Nanobody mutations at a helical surface of a DUF1844 domain-containing protein

The nanobody covered a largely helical surface of its target, a DUF1844 domain-containing protein, where small and hydrophobic side chains lay among polar and acidic ones. All structures and outcomes were computed predictions, untested by experiment.

Target sequence: MTTADSHPFSTGPEPDDSQLEESMEALAEARRRLAEVPAEVVVVNHAMGLYELAAIHLTASPPDLAAAALSIDALACLVDGLGDRLGPDAAVLGDALSNIRLAFVQIKG

Starting nanobody: QLQLVESGGGLVQAGGSMRLSCAASRNIGIYPVGWHRQAPGKQRELVAKIIFSRTDYADSVKGRFTISRDNTKNTVYLQMNSLKVEDTAVYYCAAGLFRSGDAYWGQGTQVTVSS

Here is the predicted structure of the unmutated complex.
């Protein structure tokens, strides 16, 4: 079941042709910039997002341990599965994983 | 909502030592934490940070200041040794997650180093 079917705040009118062209130019520029970044840097950024997701669920009131555990396990999959393929930040992600696992244990109590 | 309260500031003679504490309302170990300072007429500057198990320091305090964390007490410390008059400032503790941009700040504690 979808969550509440409330319309988003930004249900404005369809963009005109000049607004659409500007949006497509912004997308094309974003694609060019992303292609210039090494893939492992982008992957590391996504992995840090999993850390943040785990942190959000662990600090909720009450904590959502199941959601946090899923997030931590996803991070672990990337760290363990990719290893040094994560580039120079592989060690930082290993530290992140160890840190959030310790926090999970402490919060679970 | 994370709340931070600094303590331990005061008056100290040059060459002396002082330890600042930043007590968090919960789970400080999850957050990157930094100590910042603002001297009169100057901009606020980061002096020390702790992220996971990693620490880093501003050049002006490296070797003299040590940041540490005690997760069982939800407290981050700044041990300041060999204090100089130029270390005089209000010291602030700040914590926040990487990508959200949200940061939680304490109210600050005054450190005054007299000659």
């Amino acid at each position: 079941m979808t969550t509440a079917d409330s319309h988003p705040f930004s249900t404005g009118p369809e963009p005109d042709d000049s607004q659409l062209e500007e949006s497509m130019e912004a997308l094309a520029e974003a694609r060019r910039r992303l292609a210039e970044v090494p893939a492992e840097v982008v992957v590391v950024n996504h992995a840090m997002g999993l850390y943040e997701l785990a942190a959000i669920h662990l600090t909720a009131s009450p904590p959502d341990l199941a959601a946090a555990a899923l997030s931590i396990d996803a991070l672990a999959c990337l760290v363990d599965g990719l290893g040094d393929r994560l580039g120079p930040d592989a060690a930082v992600l290993g530290d992140a994983l160890s840190n959030i696992r310790l926090a999970f244990v402490q919060i679970k109590g | 909502q994370l709340q931070l309260v600094e303590s331990g500031g005061g008056l100290v003679q040059a060459g002396g030592s002082m330890r600042l504490s930043c007590a968090a309302s919960r789970n400080i170990g999850i957050y990157p934490v930094g100590w910042h300072r603002q001297a009169p007429g100057k901009q606020r500057e980061l002096v020390a940070k702790i992220i996971f198990s990693r620490t880093d320091y501003a050049d002006s305090v490296k070797g003299r200041f040590t940041i540490s964390r005690d997760n069982t007490k939800n407290t981050v410390y700044l041990q300041m040794n060999s204090l100089k008059v130029e270390d005089t400032a209000v010291y602030y503790c700040a914590a926040g997650l990487f990508r959200s941009g949200d940061a939680y700040w304490g109210q600050g504690t005054q450190v005054t180093v007299s000659s």

Numbering ran sequentially along each chain, not by an antibody scheme. Each step mutated the template, meaning the best nanobody so far.

1. R to G at position 54 altered a CDR2 residue that touched target A91 and V92, hydrogen-bonded to the A91 backbone and formed a salt bridge with D95. The variant was predicted to associate far less readily than the template. No reliable pose emerged, plausibly because glycine offered neither charge nor reach.

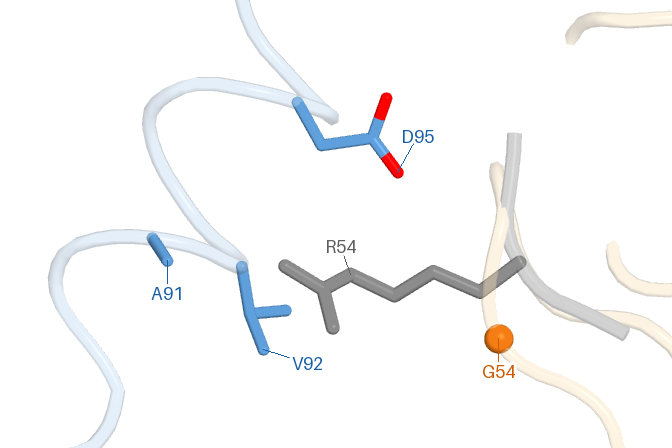
R to G at position 54 beside target A91, V92 and D95, with the old side chain gray, the new residue orange and target residues blue. These views use one predicted model apiece and draw its polar contacts as dashes; the discussion ignores those that don't recur across predictions.

2. R to F at position 54 put an aromatic ring in place of the partner of target D95. The predicted effect on affinity was strongly detrimental. The binder's placement became uncertain, suggesting that bulk could not replace the charge pair.

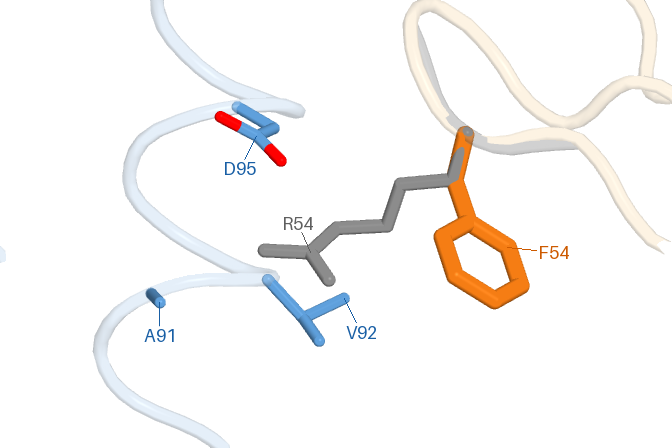
R to F at position 54, overlaid on the template pose, with target A91, V92 and D95.

3. L to V at position 97 shortened a CDR3 side chain resting against target E52 and A55. The modelled complex was much looser than the template's. Its geometry was unresolved; valine, branching nearer the backbone, may have fallen short of the helix.

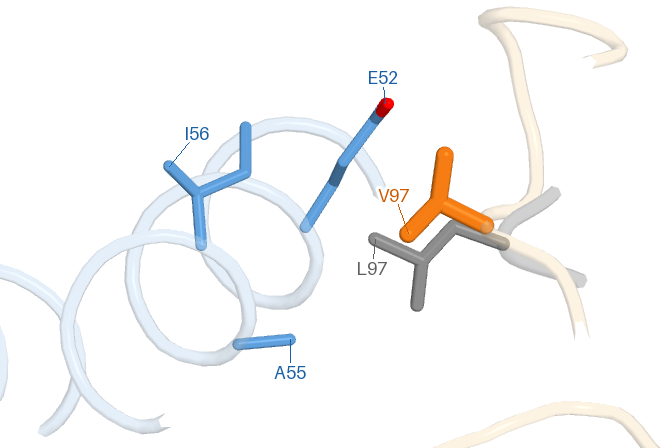
L to V at position 97, with target E52, A55 and I56.

4. R to H at position 99 changed a CDR3 residue that touched target G49 and E52, hydrogen-bonding to the N45 backbone and, through its own backbone, to E52. Association was predicted to be far poorer than for the template. No dependable arrangement was found, perhaps because histidine lacked arginine's length and steady positive charge.

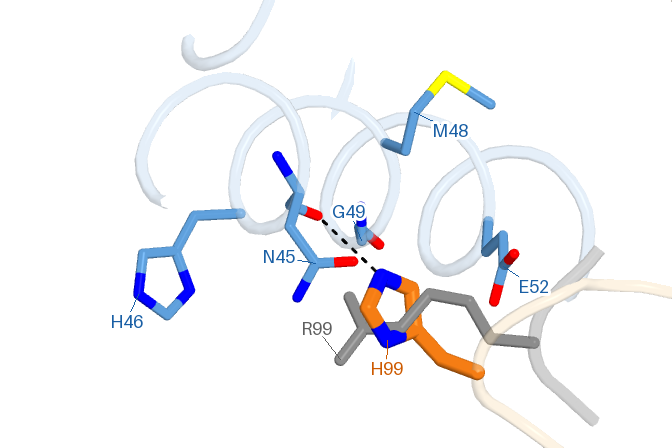
R to H at position 99, with target N45, G49 and E52.

5. R to N at position 54 substituted a neutral amide for the arginine contacting target A91, V92 and D95. The expected effect on affinity was detrimental. Asparagine only grazed V92 and D95, and binder F52 lost its contact with D95. A short polar group apparently could not make up for the salt bridge.

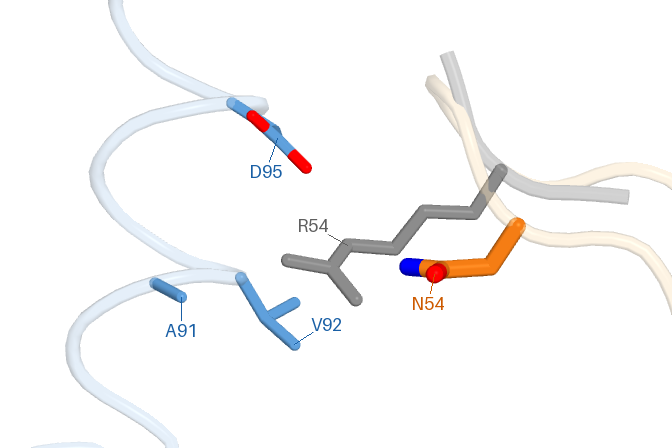
R to N at position 54, with target A91, V92 and D95.

6. F to L at position 52 removed a CDR2 ring nestled among target M48, Y51, V92, D95, A96 and N99. The computed complex was far looser than the template's. The binder could not be placed reliably, and leucine probably filled this broad site too sparsely.

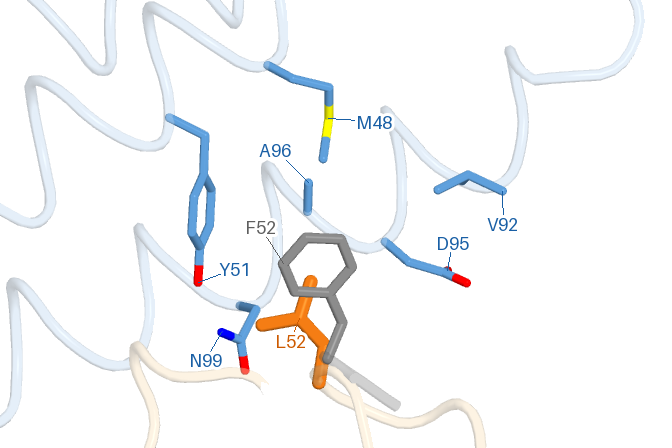
F to L at position 52, overlaid on the template pose, with target M48, Y51, V92 and A96.

7. F to I at position 52 exchanged the same ring, beside target M48 and Y51, for a β-branched side chain. This variant was predicted to associate much less readily than the template. Its pose was also uncertain, suggesting that hydrophobicity without the flat ring was insufficient.

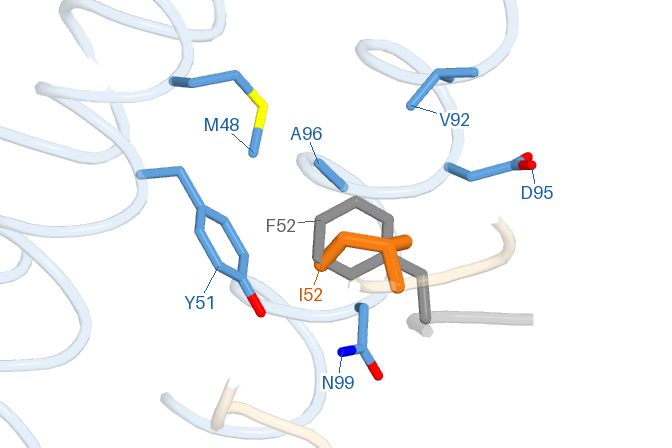
F to I at position 52, with target M48, Y51, V92 and A96.

8. R to T at position 99 placed a small polar residue where arginine had stretched between target E52 and N45. The computed effect on affinity was severely detrimental. No trustworthy contacts emerged; threonine was presumably too short to span those helical turns.

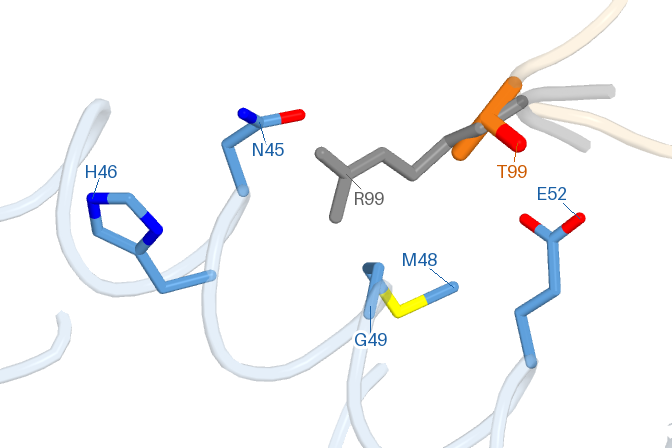
R to T at position 99, overlaid on the template pose, with target N45, G49 and E52.

9. F to P at position 98 replaced a CDR3 ring lying against target M48. The modelled complex was tighter, and this variant became the template. Proline only brushed target E52, but binder R99 gained a salt bridge with E52 and shifted its packing from target G49 to M48. Proline's constrained backbone may have positioned its neighbour more favorably.

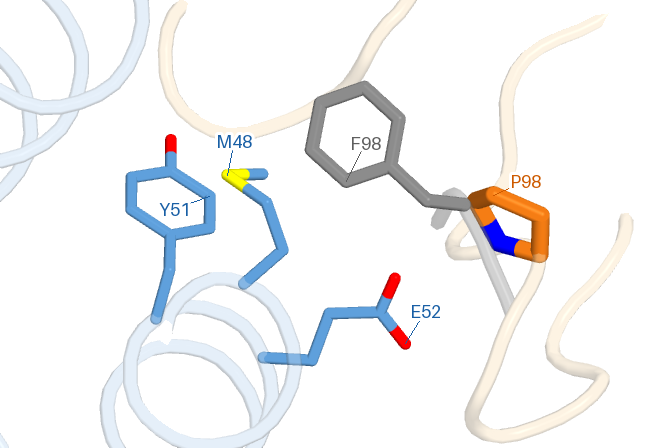
F to P at position 98, with target M48, Y51 and E52.

10. S to R at position 100 enlarged a CDR3 residue whose backbone hydrogen-bonded to target E52. The variant was expected to associate far less readily than the new template. It had no clear pose, so crowding that outweighed any attraction to E52 remained only a possible explanation.

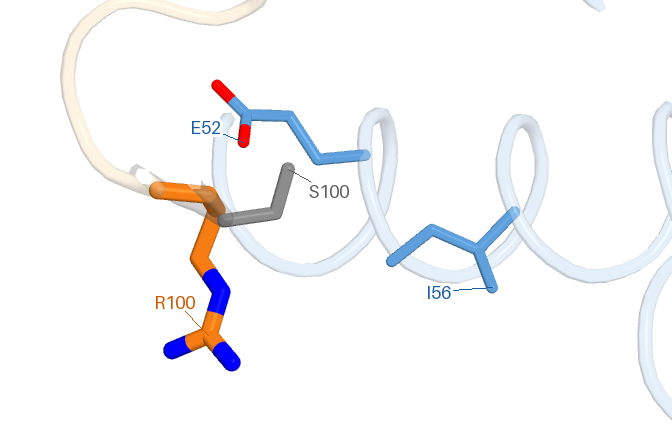
S to R at position 100, overlaid on the template pose, with target E52 and I56.

11. R to L at position 54 replaced the arginine that touched target V92 and paired with D95. The predicted effect on affinity was strongly unfavorable. No convincing arrangement resulted, probably because leucine, although chemically suited to valine, offered nothing to aspartate.

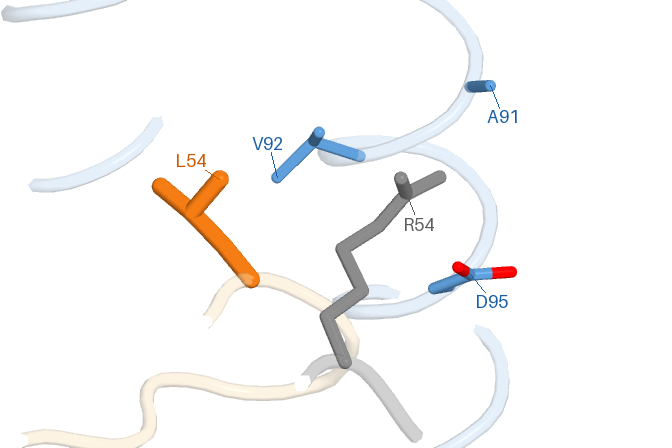
R to L at position 54, with target A91, V92 and D95.

12. R to P at position 99 removed a residue that hydrogen-bonded to target N45, touched M48 and held E52 by both charge and backbone. The computed complex was much looser than the template's. Its structure was uncertain, consistent with proline lacking both the charge and a backbone amide hydrogen.

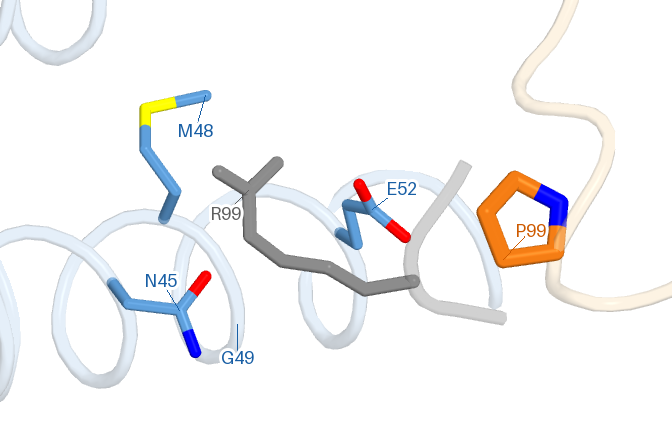
R to P at position 99, overlaid on the template pose, with target N45, M48 and E52.

13. D to Y at position 102 changed an acidic CDR3 residue that scarcely reached target I56. The variant was predicted to associate more readily and became the template, retaining P98. Tyrosine made no persistent target contact. Binder F52 gained packing against target V92, and binder P98 against target M48 and Y51, while binder L97 left target A55 and binder S100 lost its backbone bond to target E52. The benefit seemed indirect, perhaps arising from a reshaped loop or less negative charge near an acidic surface.

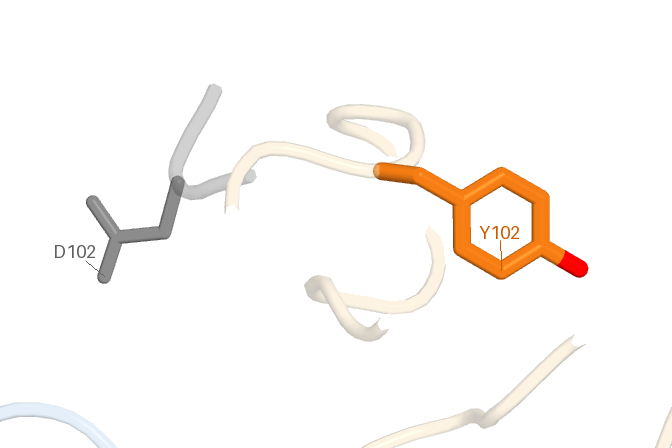
D to Y at position 102, with the earlier binder overlaid on the new pose and no target residue near enough to draw.

14. L to N at position 97 introduced a polar amide where leucine leaned on target E52. The expected effect on affinity was heavily detrimental. The pose was unresolved; together with the valine result, this suggested a need for both leucine's shape and its hydrophobicity.

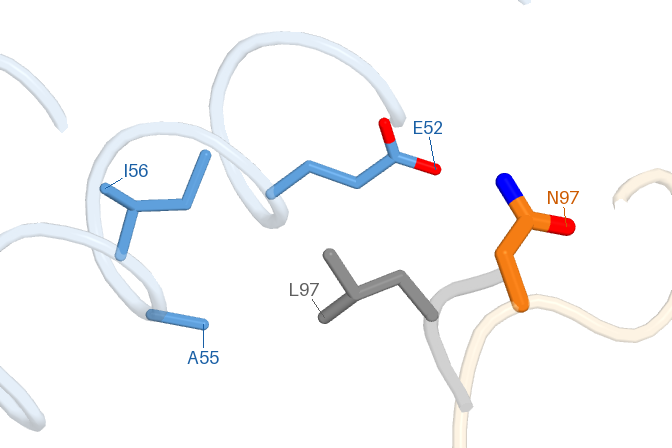
L to N at position 97, overlaid on the template pose, with target E52, A55 and I56.

15. I to R at position 30 changed a CDR1 residue tucked against target A55, I100 and A103, its backbone hydrogen-bonded to Y51. The modelled complex was far looser than the template's. No reliable placement was found, plausibly because a long, charged side chain suited this nonpolar patch poorly.

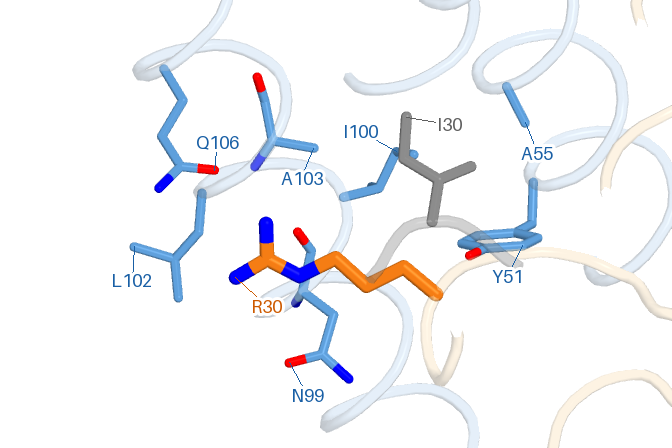
I to R at position 30, with target Y51, A55, I100 and A103.

16. R to F at position 99 replaced the arginine that hydrogen-bonded to target N45, touched M48 and paired with E52. Predicted association was much weaker than for the template. Phenylalanine touched all three and G49, keeping the backbone bond to E52 but losing the salt bridge and N45 hydrogen bonds. Among other shifts, binder S100 gained a bond to target E52 and binder R26 lost one to target T59. Packing apparently could not replace arginine's polar interactions.

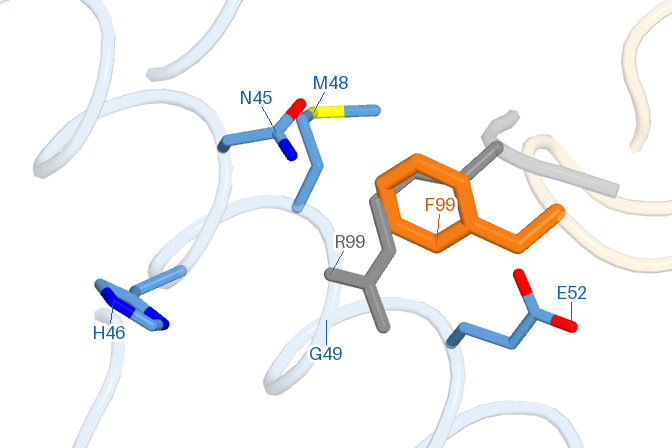
R to F at position 99, with target N45, M48, G49 and E52.

17. I to W at position 30 put a large ring system where isoleucine met target A55, I100 and A103. The computed effect on affinity was sharply detrimental. The binder adopted a different pose, with tryptophan against target M48, suggesting that the original site could not accommodate it.

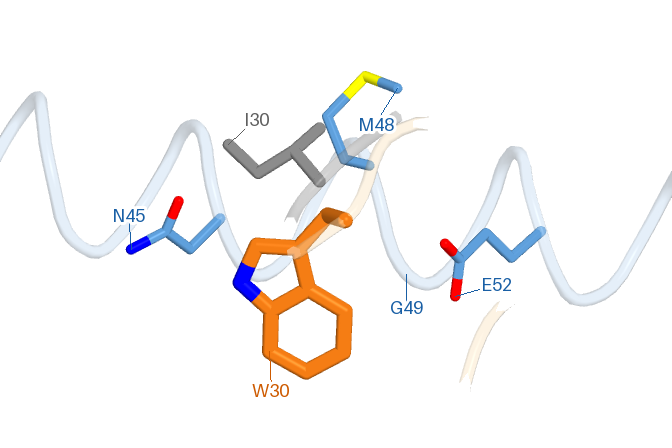
I to W at position 30, with the earlier binder overlaid on the new pose beside target N45, M48, G49 and E52.

18. R to Y at position 99 substituted a hydroxyl-bearing ring for the arginine contacting target N45, M48 and E52. The predicted complex was much looser than the template's. Tyrosine touched target N45 and G49, hydrogen-bonded to H46 and kept the backbone bond to E52, to which binder S100 also gained bonds. These additions apparently failed to offset losing the salt bridge, the N45 hydrogen bonds and some packing by binder N27 and P98.

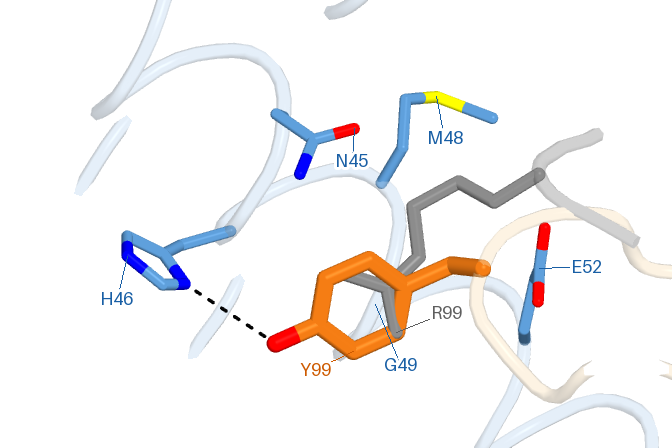
R to Y at position 99, with target N45, H46, G49 and E52.

19. R to M at position 54 placed a flexible, neutral chain where arginine met target V92 and D95. The variant was predicted to associate far less readily than the template. Its placement was uncertain, again suggesting that this position needed positive charge.

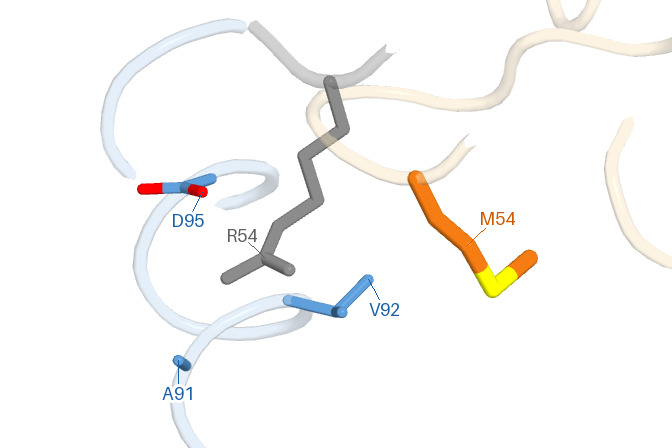
R to M at position 54, with target A91, V92 and D95.

The best design came from step 13 and combined F to P at position 98 with D to Y at position 102. It was predicted to bind far better than the starting nanobody, through a confidently modelled interface.

Final nanobody: QLQLVESGGGLVQAGGSMRLSCAASRNIGIYPVGWHRQAPGKQRELVAKIIFSRTDYADSVKGRFTISRDNTKNTVYLQMNSLKVEDTAVYYCAAGLPRSGYAYWGQGTQVTVSS

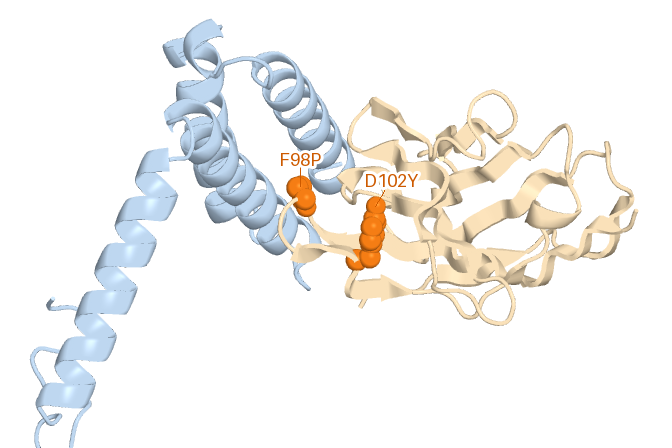
The whole final complex, with the target pale blue, the binder pale orange and the mutated side chains P98 and Y102 as orange spheres.

Overall, the predictions favored hydrophobic packing flanked by two binder arginines: R54 paired with target D95, and R99 paired with target E52 while hydrogen-bonding to N45. The preferred packing came from an aromatic F52 among target M48, Y51, V92 and A96, a compact nonpolar I30 against target A55, I100 and A103, and L97 against target E52. Binder R26, N27, G29 and Y31 also made contacts but were never varied.

In CDR3, the predictions favored proline at 98 and tyrosine over aspartate at 102, both possibly acting through nearby residues. They disfavored neutral replacements for either arginine, smaller aliphatic residues at 52, shorter or polar ones at 97, and bulky or charged ones at 30, as well as arginine in place of the small serine at 100.